# A nanobody against L-rhamnose mutarotase

The nanobody covered a mostly helical surface of L-rhamnose mutarotase from Planctomycetota, where charged side chains lay among aromatic residues, prolines and a leucine. All structures and binding effects described here were computed, not measured.

Target sequence: MVPATSRRSRSYAASSEPRVKTFAQTLDLVDDPDRIAEYERHHASVWPEVLRGLRSIGIRSMRIWRTGPRLFMVFEADDDFDPARDYQAYTDDPRCRAWDDLMRPYQRRIPTADPDDGGWWTTMDLVFDQNAAAETTTEMRTDD

Starting nanobody: EVQLVESGGGLVQAGGSLRLSCVASGITLADNVMAWYRQPPGNERDWVATILRDLTSYADSVKGRFTVSRDNAKNTLYLQMNSLEPEDTATYYCWDLQNDIWGQGTLVTVSS

A model of the two together, with the target as the first chain:
């Protein structure tokens, strides 16, 4: 019934301009007001080396939202970006690894995270895309 | 030239305390991200603590026992280590992240 949109839920490329993919990821913070405040202070002054590292692996933009201890991150990356491969390249830089070290005492994997996944952030599935749904309906109507 | 020199390591009994120092020359530490890492014998370097101005962070294994601090007048980074355990045995290194400079390390041995 529902098309295989779940296989593409991690990213969606919708433009004929320079193509980017969008990813959504989630992570929890340790539910401690002081640690949450420290986490936010670190992100008010993210190290320039981290910002350069993210750009160097093809991440074009990144935003992180919080509600209570729950984080939600959306980022845009180059069309050929592969999180497992490219985050490894990011951590080859010792300064980027030092940022990851710094983050560990604040972070807690969400309850459903795969324990075999080496990363902290859990990639979320795309469950609805307004424009993709409209395109699917148009194709069904014009098919003779 | 730019150098970081650690000192203060040595042999101490479990439960004891040590204070490590990291003296910088050729650079000013005050606005840099500074960190302590340690390398247990035969293992990789592990993160211990990070400081940027007055914002400090610690690995869970040392939180509550170790304190990182900085004396800007002496251009020196400190690591106060209390309630030492045999698992704290390692060579301790200071690191200036912005200049990517490591010290030579100072050995801490905690005996049971």
């Amino acid at each position: 019934m529902v098309p295989a949109t779940s296989r593409r839920s991690r990213s969606y490329a919708a433009s004929s301009e320079p193509r980017v993919k969008t990813f959504a990821q989630t992570l929890d913070l340790v539910d401690d007001p002081d640690r949450i405040a420290e986490y936010e202070r670190h992100h008010a002054s993210v190290w320039p080396e981290v910002l350069r590292g993210l750009r160097s692996i093809g991440i074009r933009s990144m935003r992180i939202w919080r509600t209570g201890p729950r984080l939600f991150m959306v980022f845009e990356a180059d069309d050929d970006f592969d999180p497992a491969r490219d985050y490894q390249a990011y951590t080859d830089d010792p300064r980027c690894r030092a940022w990851d070290d710094l983050m560990r005492p604040y972070q807690r994997r969400i309850p459903t995270a795969d324990p075999d996944d080496g990363g902290w952030w859990t990639t979320m599935d795309l469950v609805f895309d307004q424009n993709a749904a409209a395109e699917t309906t148009t194709e069904m109507r014009t098919d003779d | 030239e730019v150098q970081l020199v650690e000192s203060g390591g040595g042999l101490v009994q479990a439960g004891g305390s040590l204070r490590l120092s990291c003296v910088a020359s050729g650079i000013t530490l005050a606005d840099n991200v500074m960190a302590w890492y340690r390398q247990p014998p035969g293992n990789e370097r592990d993160w211990v603590a990070t400081i940027l101005r007055d914002l400090t962070s610690y690995a869970d294994s040392v939180k509550g026992r170790f304190t990182v601090s900085r004396d800007n007048a002496k251009n020196t980074l400190y690591l106060q280590m209390n309630s030492l355990e045999p698992e704290d045995t390692a060579t301790y290194y200071c690191w200036d992240l912005q200049n990517d400079i490591w010290g030579q390390g100072t050995l801490v041995t905690v005996s049971s």

Residues are numbered sequentially along each chain, rather than by an antibody scheme. Each round changed the working design, meaning the best so far, and was compared with it.

## Round 1: Thr50Asp

Given Thr50Asp in CDR2, expected binding was greatly diminished. Thr50 had rested against target Leu102, and the variant could not be placed reliably. Burying a carboxylate beside a leucine was probably costly, and the starting design was retained.

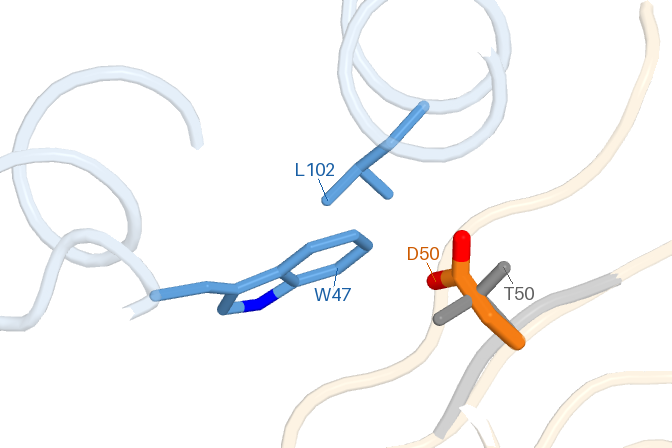
Thr50Asp overlaid on the earlier pose near target Trp47 and Leu102, with the old side chain gray, the new one orange and target residues blue. These views use one predicted model apiece and draw its polar contacts as dashes; some don't hold up in repeat predictions, and the text doesn't count them.

## Round 2: Leu55Met and Ser57Leu

For Leu55Met with Ser57Leu in CDR2, the computed verdict was a large loss. Leu55 had lain against target Arg41 and His42, while Ser57 hydrogen-bonded to target Tyr106. No dependable binding mode remained. Trading a small hydroxyl for bulk may have hurt, as may the more flexible methionine, and both changes were dropped.

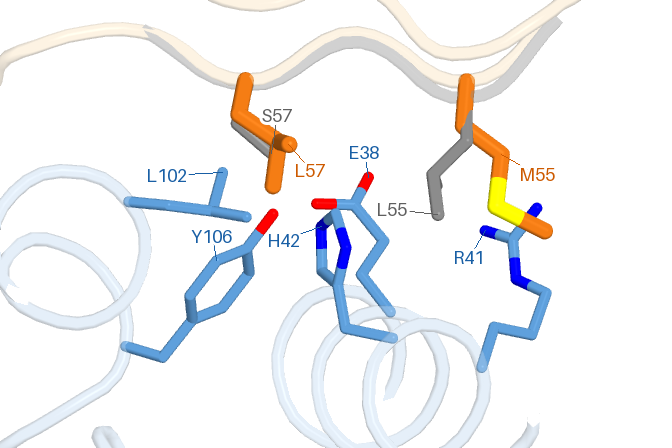
Leu55Met and Ser57Leu overlaid on the earlier pose, with target Glu38, Arg41, His42, Leu102 and Tyr106.

## Round 3: Val33Pro and Leu97Ile

When Val33Pro in CDR1 and Leu97Ile in CDR3 were introduced, the modelled complex was tighter, and both entered the working design. Pro33 met target Trp47, as valine had. Ile97 kept leucine's contacts with target Trp47 and Arg95, but lost the one with Glu49 and the backbone hydrogen bond to Arg95. The contacts did not explain the gain or show which change supplied it.

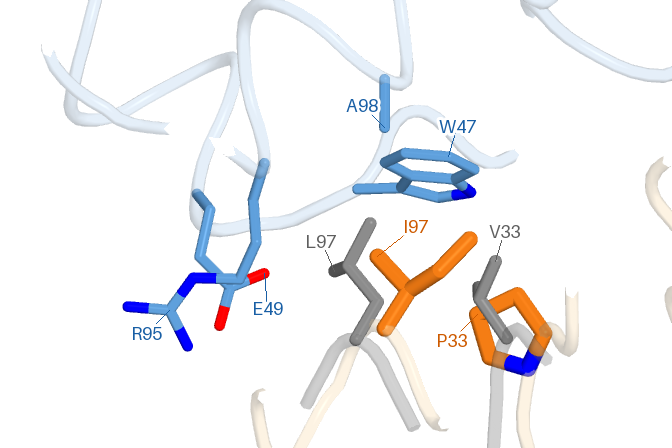
Val33Pro and Leu97Ile beside target Trp47, Glu49, Arg95 and Ala98.

## Round 4: Thr56Ser and Ser57Asp

Given Thr56Ser and Ser57Asp in CDR2, predicted binding fell sharply, and the pair was discarded. Thr56 had only grazed target Glu38 and Tyr106, whereas Ser57 in the working design hydrogen-bonded to target His42 and Tyr106. The variant had no reliable placement. A charge at the more engaged position was the likelier cause, though it was not tested alone.

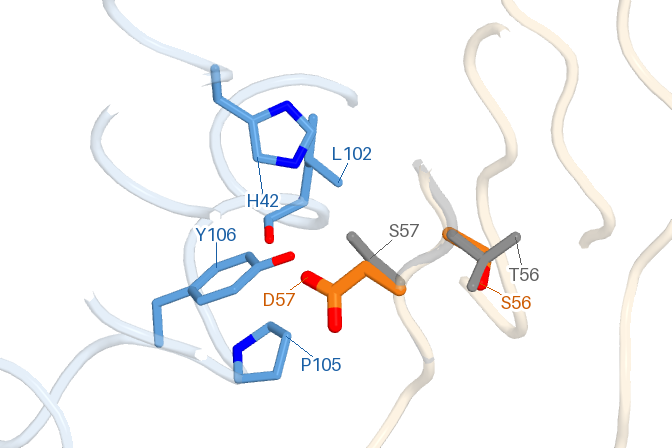
Thr56Ser and Ser57Asp overlaid on the earlier pose, with target His42, Leu102, Pro105 and Tyr106.

## Round 5: Leu55Asp

The computed verdict on Leu55Asp in CDR2 was a heavy loss, so leucine stayed. It had packed against target Glu38, Arg41 and His42, and the variant's position was uncertain. Although aspartate can pair with arginine, here it probably gave up nonpolar packing and brought a like charge toward Glu38.

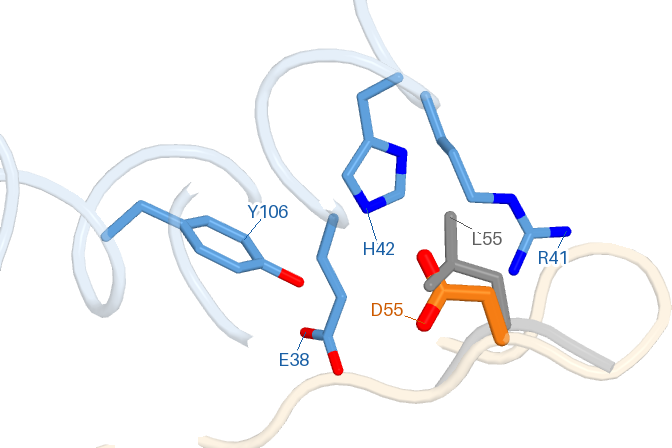
Leu55Asp overlaid on the earlier pose, with target Glu38, Arg41, His42 and Tyr106.

## Round 6: Ser57Ala

With Ser57Ala in CDR2, the predicted complex was tighter, and the change was carried forward. Serine's hydrogen bonds to target His42 and Tyr106 disappeared, leaving alanine just brushing target Leu102, Pro105 and Tyr106. Binder Tyr37 also stopped packing against target Asp101. These losses could not account for the gain, but perhaps the hydroxyl's bonds had not repaid the cost of removing it from water.

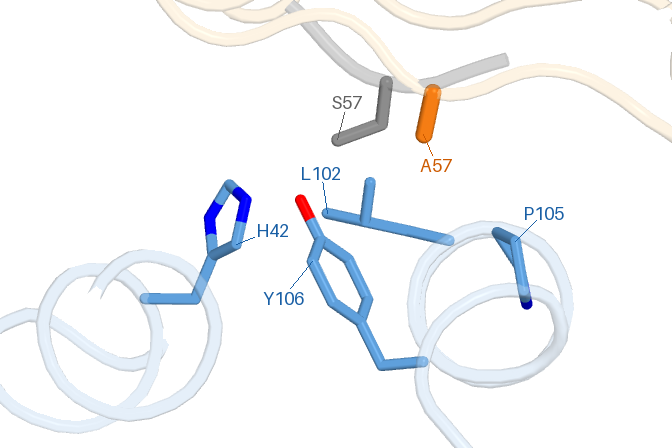
Ser57Ala beside target His42, Leu102, Pro105 and Tyr106.

## Round 7: Asp54Thr

Given Asp54Thr in CDR2, binding was expected to be much poorer, and aspartate was kept. Asp54 had formed a salt bridge with target Arg41, which neutral threonine cannot replace. The variant lacked a trustworthy pose, suggesting that the charge pair helped anchor the loop.

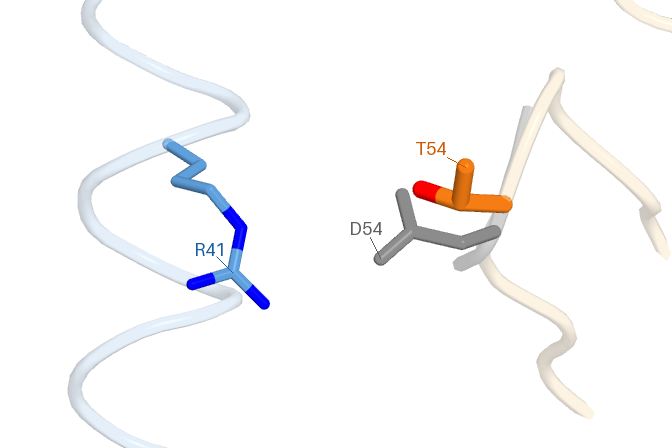
Asp54Thr beside target Arg41.

## Round 8: Leu55Arg

Leu55Arg in CDR2 came out as a large predicted loss and was set aside. Leucine's fit against target Glu38, Arg41 and His42 gave way to an uncertain placement. Arginine might have paired with Glu38, but would also have faced Arg41. Since both charges fared badly, this patch seemed to favor nonpolar contact along its side chains.

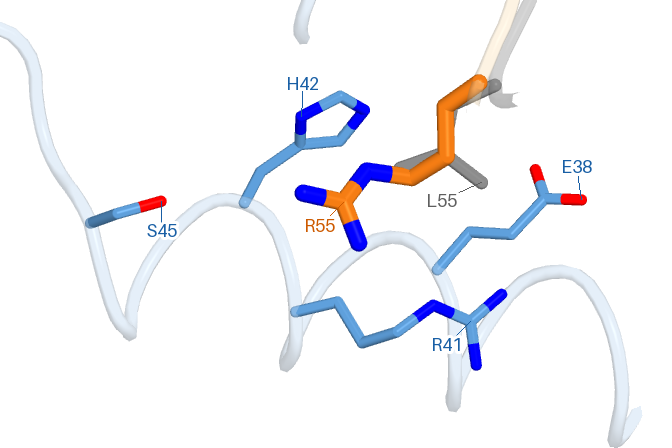
Leu55Arg beside target Glu38, Arg41, His42 and Ser45.

## Round 9: Leu55Asp and Trp95Val

When Leu55Asp in CDR2 was combined with Trp95Val in CDR3, the modelled complex was far weaker, and neither was kept. Binder Trp95 had covered target Pro94, Arg95 and Ala98, a span valine was unlikely to match. No clear binding mode emerged. Replacing Leu55 with aspartate had already been harmful alone, so the cost of Trp95Val remained unknown.

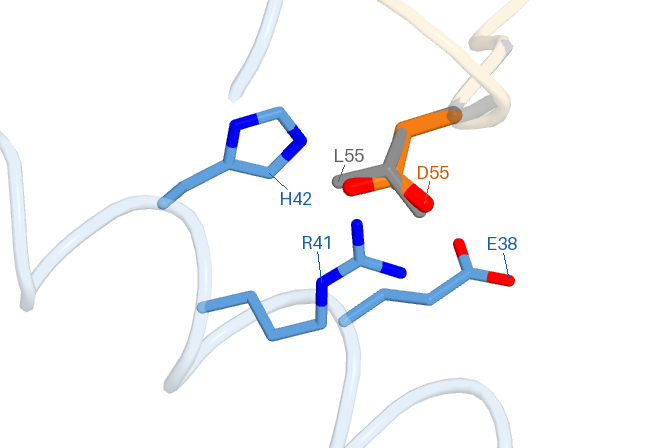
Leu55Asp overlaid on the earlier pose, with target Glu38, Arg41 and His42.

## Round 10: Ile97Trp

Given Ile97Trp in CDR3, expected binding dropped steeply, so isoleucine stayed. It had nestled among target Trp47, Arg95 and Ala98, while the variant could not be positioned with confidence. The indole ring was presumably too large for that space.

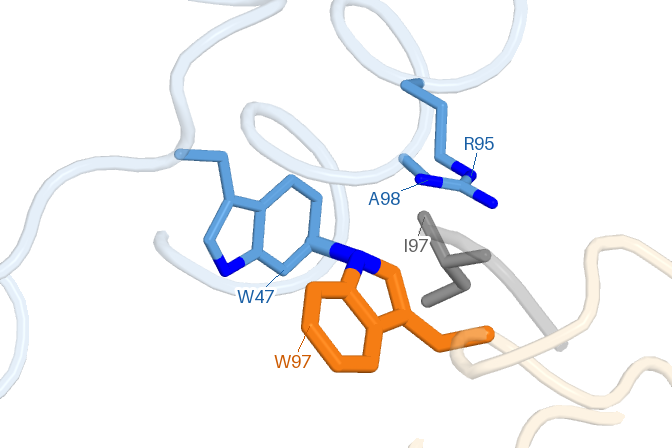
Ile97Trp beside target Trp47, Arg95 and Ala98.

## Round 11: Asp54Glu and Ile97Leu

For Asp54Glu in CDR2 with Ile97Leu in CDR3, the computed verdict was a large loss, and both were dropped. The nanobody sat differently: Glu54 formed a salt bridge with target Arg35 instead of Arg41 and approached the like charge of target Asp32. Leu97 met target Asp101 and Leu102 instead of Trp47, Arg95 and Ala98. Leucine had suited the original pose in the starting design, which hinted at the longer acid as the cause without isolating it.

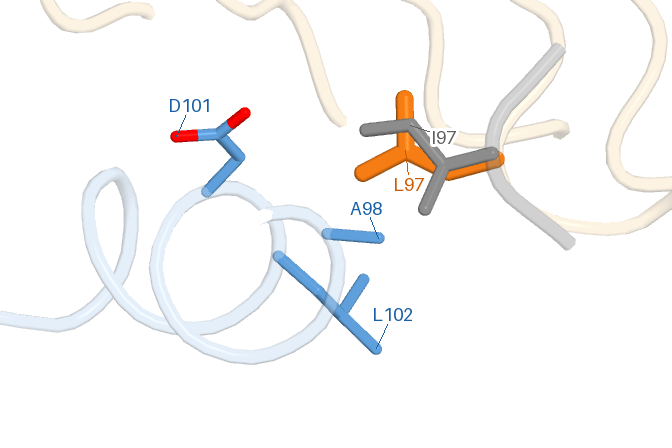
Ile97Leu with the old binder overlaid on the new pose, beside target Ala98, Asp101 and Leu102.

## Round 12: Tyr58Thr and Asp100Glu

With Tyr58Thr in CDR2 and Asp100Glu in CDR3, the predicted complex was much weaker, and the working design stood. Tyr58 had only skimmed target Pro105, and Asp100 had lightly touched target Arg95. Such faint contacts did not explain why the variant had no dependable pose.

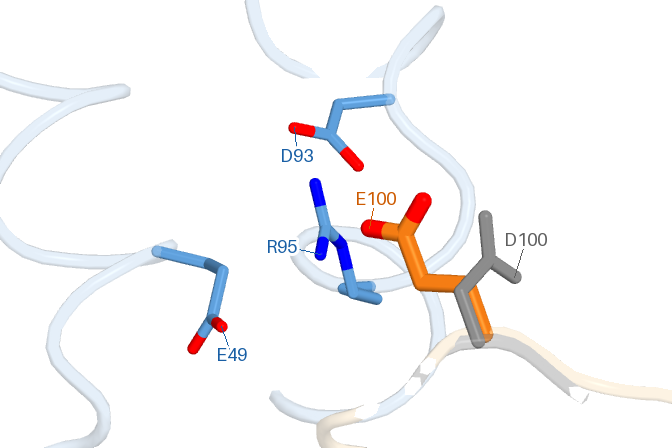
Asp100Glu overlaid on the earlier pose, with target Glu49, Asp93 and Arg95.

## Round 13: Leu55Asp

Given Leu55Asp alone, now in a design carrying Ala57, expected binding was greatly reduced, and leucine remained. Its packing against target Glu38, Arg41 and His42 again gave way to an unreliable placement. The nearby alanine had evidently not made this site more receptive to an acid.

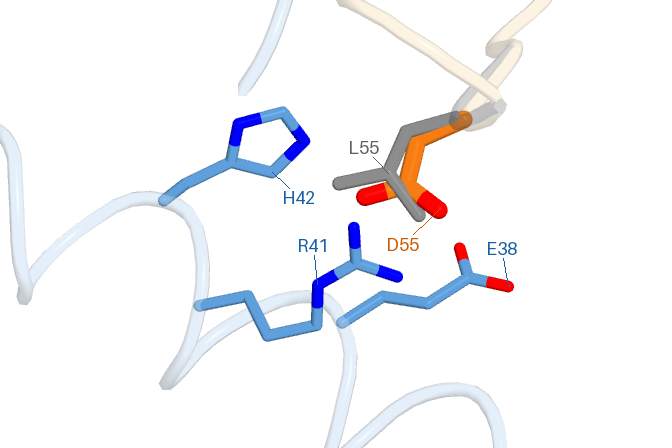
Leu55Asp superimposed on the earlier pose near target Glu38, Arg41 and His42.

## Round 14: Leu52Asn

The computed verdict on Leu52Asn in CDR2 was a gain, and it joined the working design. Leucine had scarcely reached target His42. Asparagine hydrogen-bonded to target His42 and Trp47 and packed against both, as well as Leu102. Its amide can donate and accept hydrogen bonds, which likely suited the nitrogen-bearing rings of those two residues.

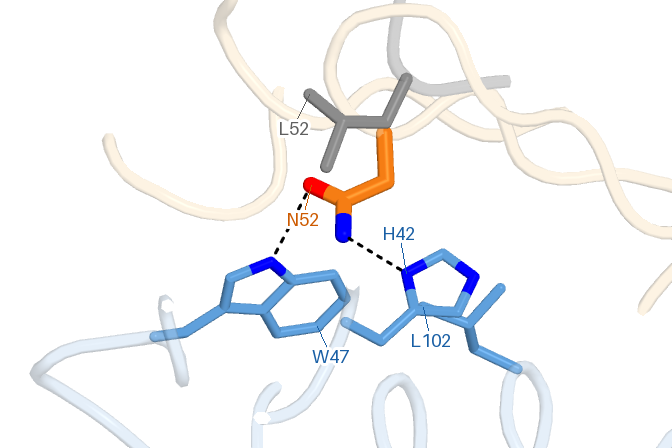
Leu52Asn beside target His42, Trp47 and Leu102.

## Round 15: Asn52Ile

When Asn52Ile was introduced in CDR2, the modelled complex was far weaker, so asparagine was retained. Isoleucine's side chain could not reproduce the hydrogen bonds to target His42 and Trp47, and no reliable pose was found. Because nonpolar leucine had been tolerated, branching close to the backbone may also have hurt.

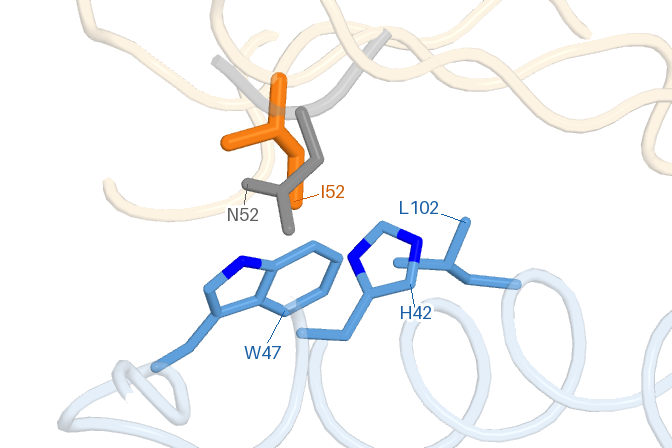
Asn52Ile overlaid on the earlier pose, with target His42, Trp47 and Leu102.

## The final design

The best design carried Val33Pro, Leu52Asn, Ser57Ala and Leu97Ile. It was predicted to bind far better than the start, with a confidently modelled interface.

Final nanobody: EVQLVESGGGLVQAGGSLRLSCVASGITLADNPMAWYRQPPGNERDWVATINRDLTAYADSVKGRFTVSRDNAKNTLYLQMNSLEPEDTATYYCWDIQNDIWGQGTLVTVSS

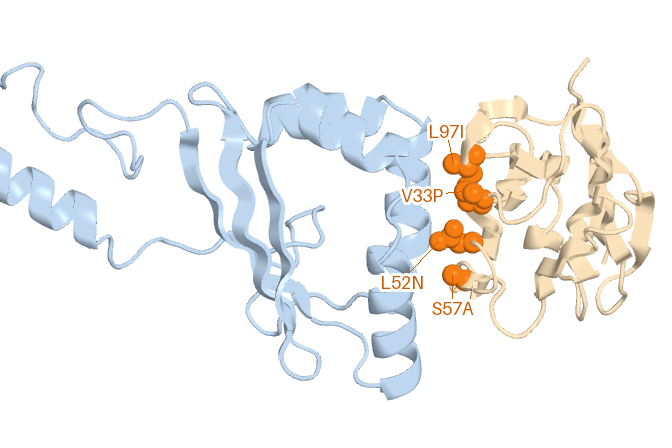
The final complex, with the target pale blue, the binder pale orange and side chains that differ from the start as orange spheres.

## What this target wants from a binder

In CDR2, the predictions favored an amide at position 52 for target His42 and Trp47, aspartate at 54 for target Arg41, and leucine at 55 across target Glu38, Arg41 and His42. They also favored small, uncharged residues near target Leu102: threonine at 50 and alanine at 57.

Around target Trp47, the preferred binder pair was compact and nonpolar, Pro33 with Ile97. Binder Trp95 covered target Pro94, Arg95 and Ala98. In the framework, which was never varied, binder Tyr37 hydrogen-bonded to target Asp101, and binder Trp47 lay against target Asp101, Leu102 and Pro105.

The predictions argued against an acid at binder position 50, either charge at 55, removing the charge at 54, isoleucine at 52 and tryptophan at 97. Bulk or charge at 57 and a longer acid at 54 also looked unfavorable, though they appeared only in paired changes.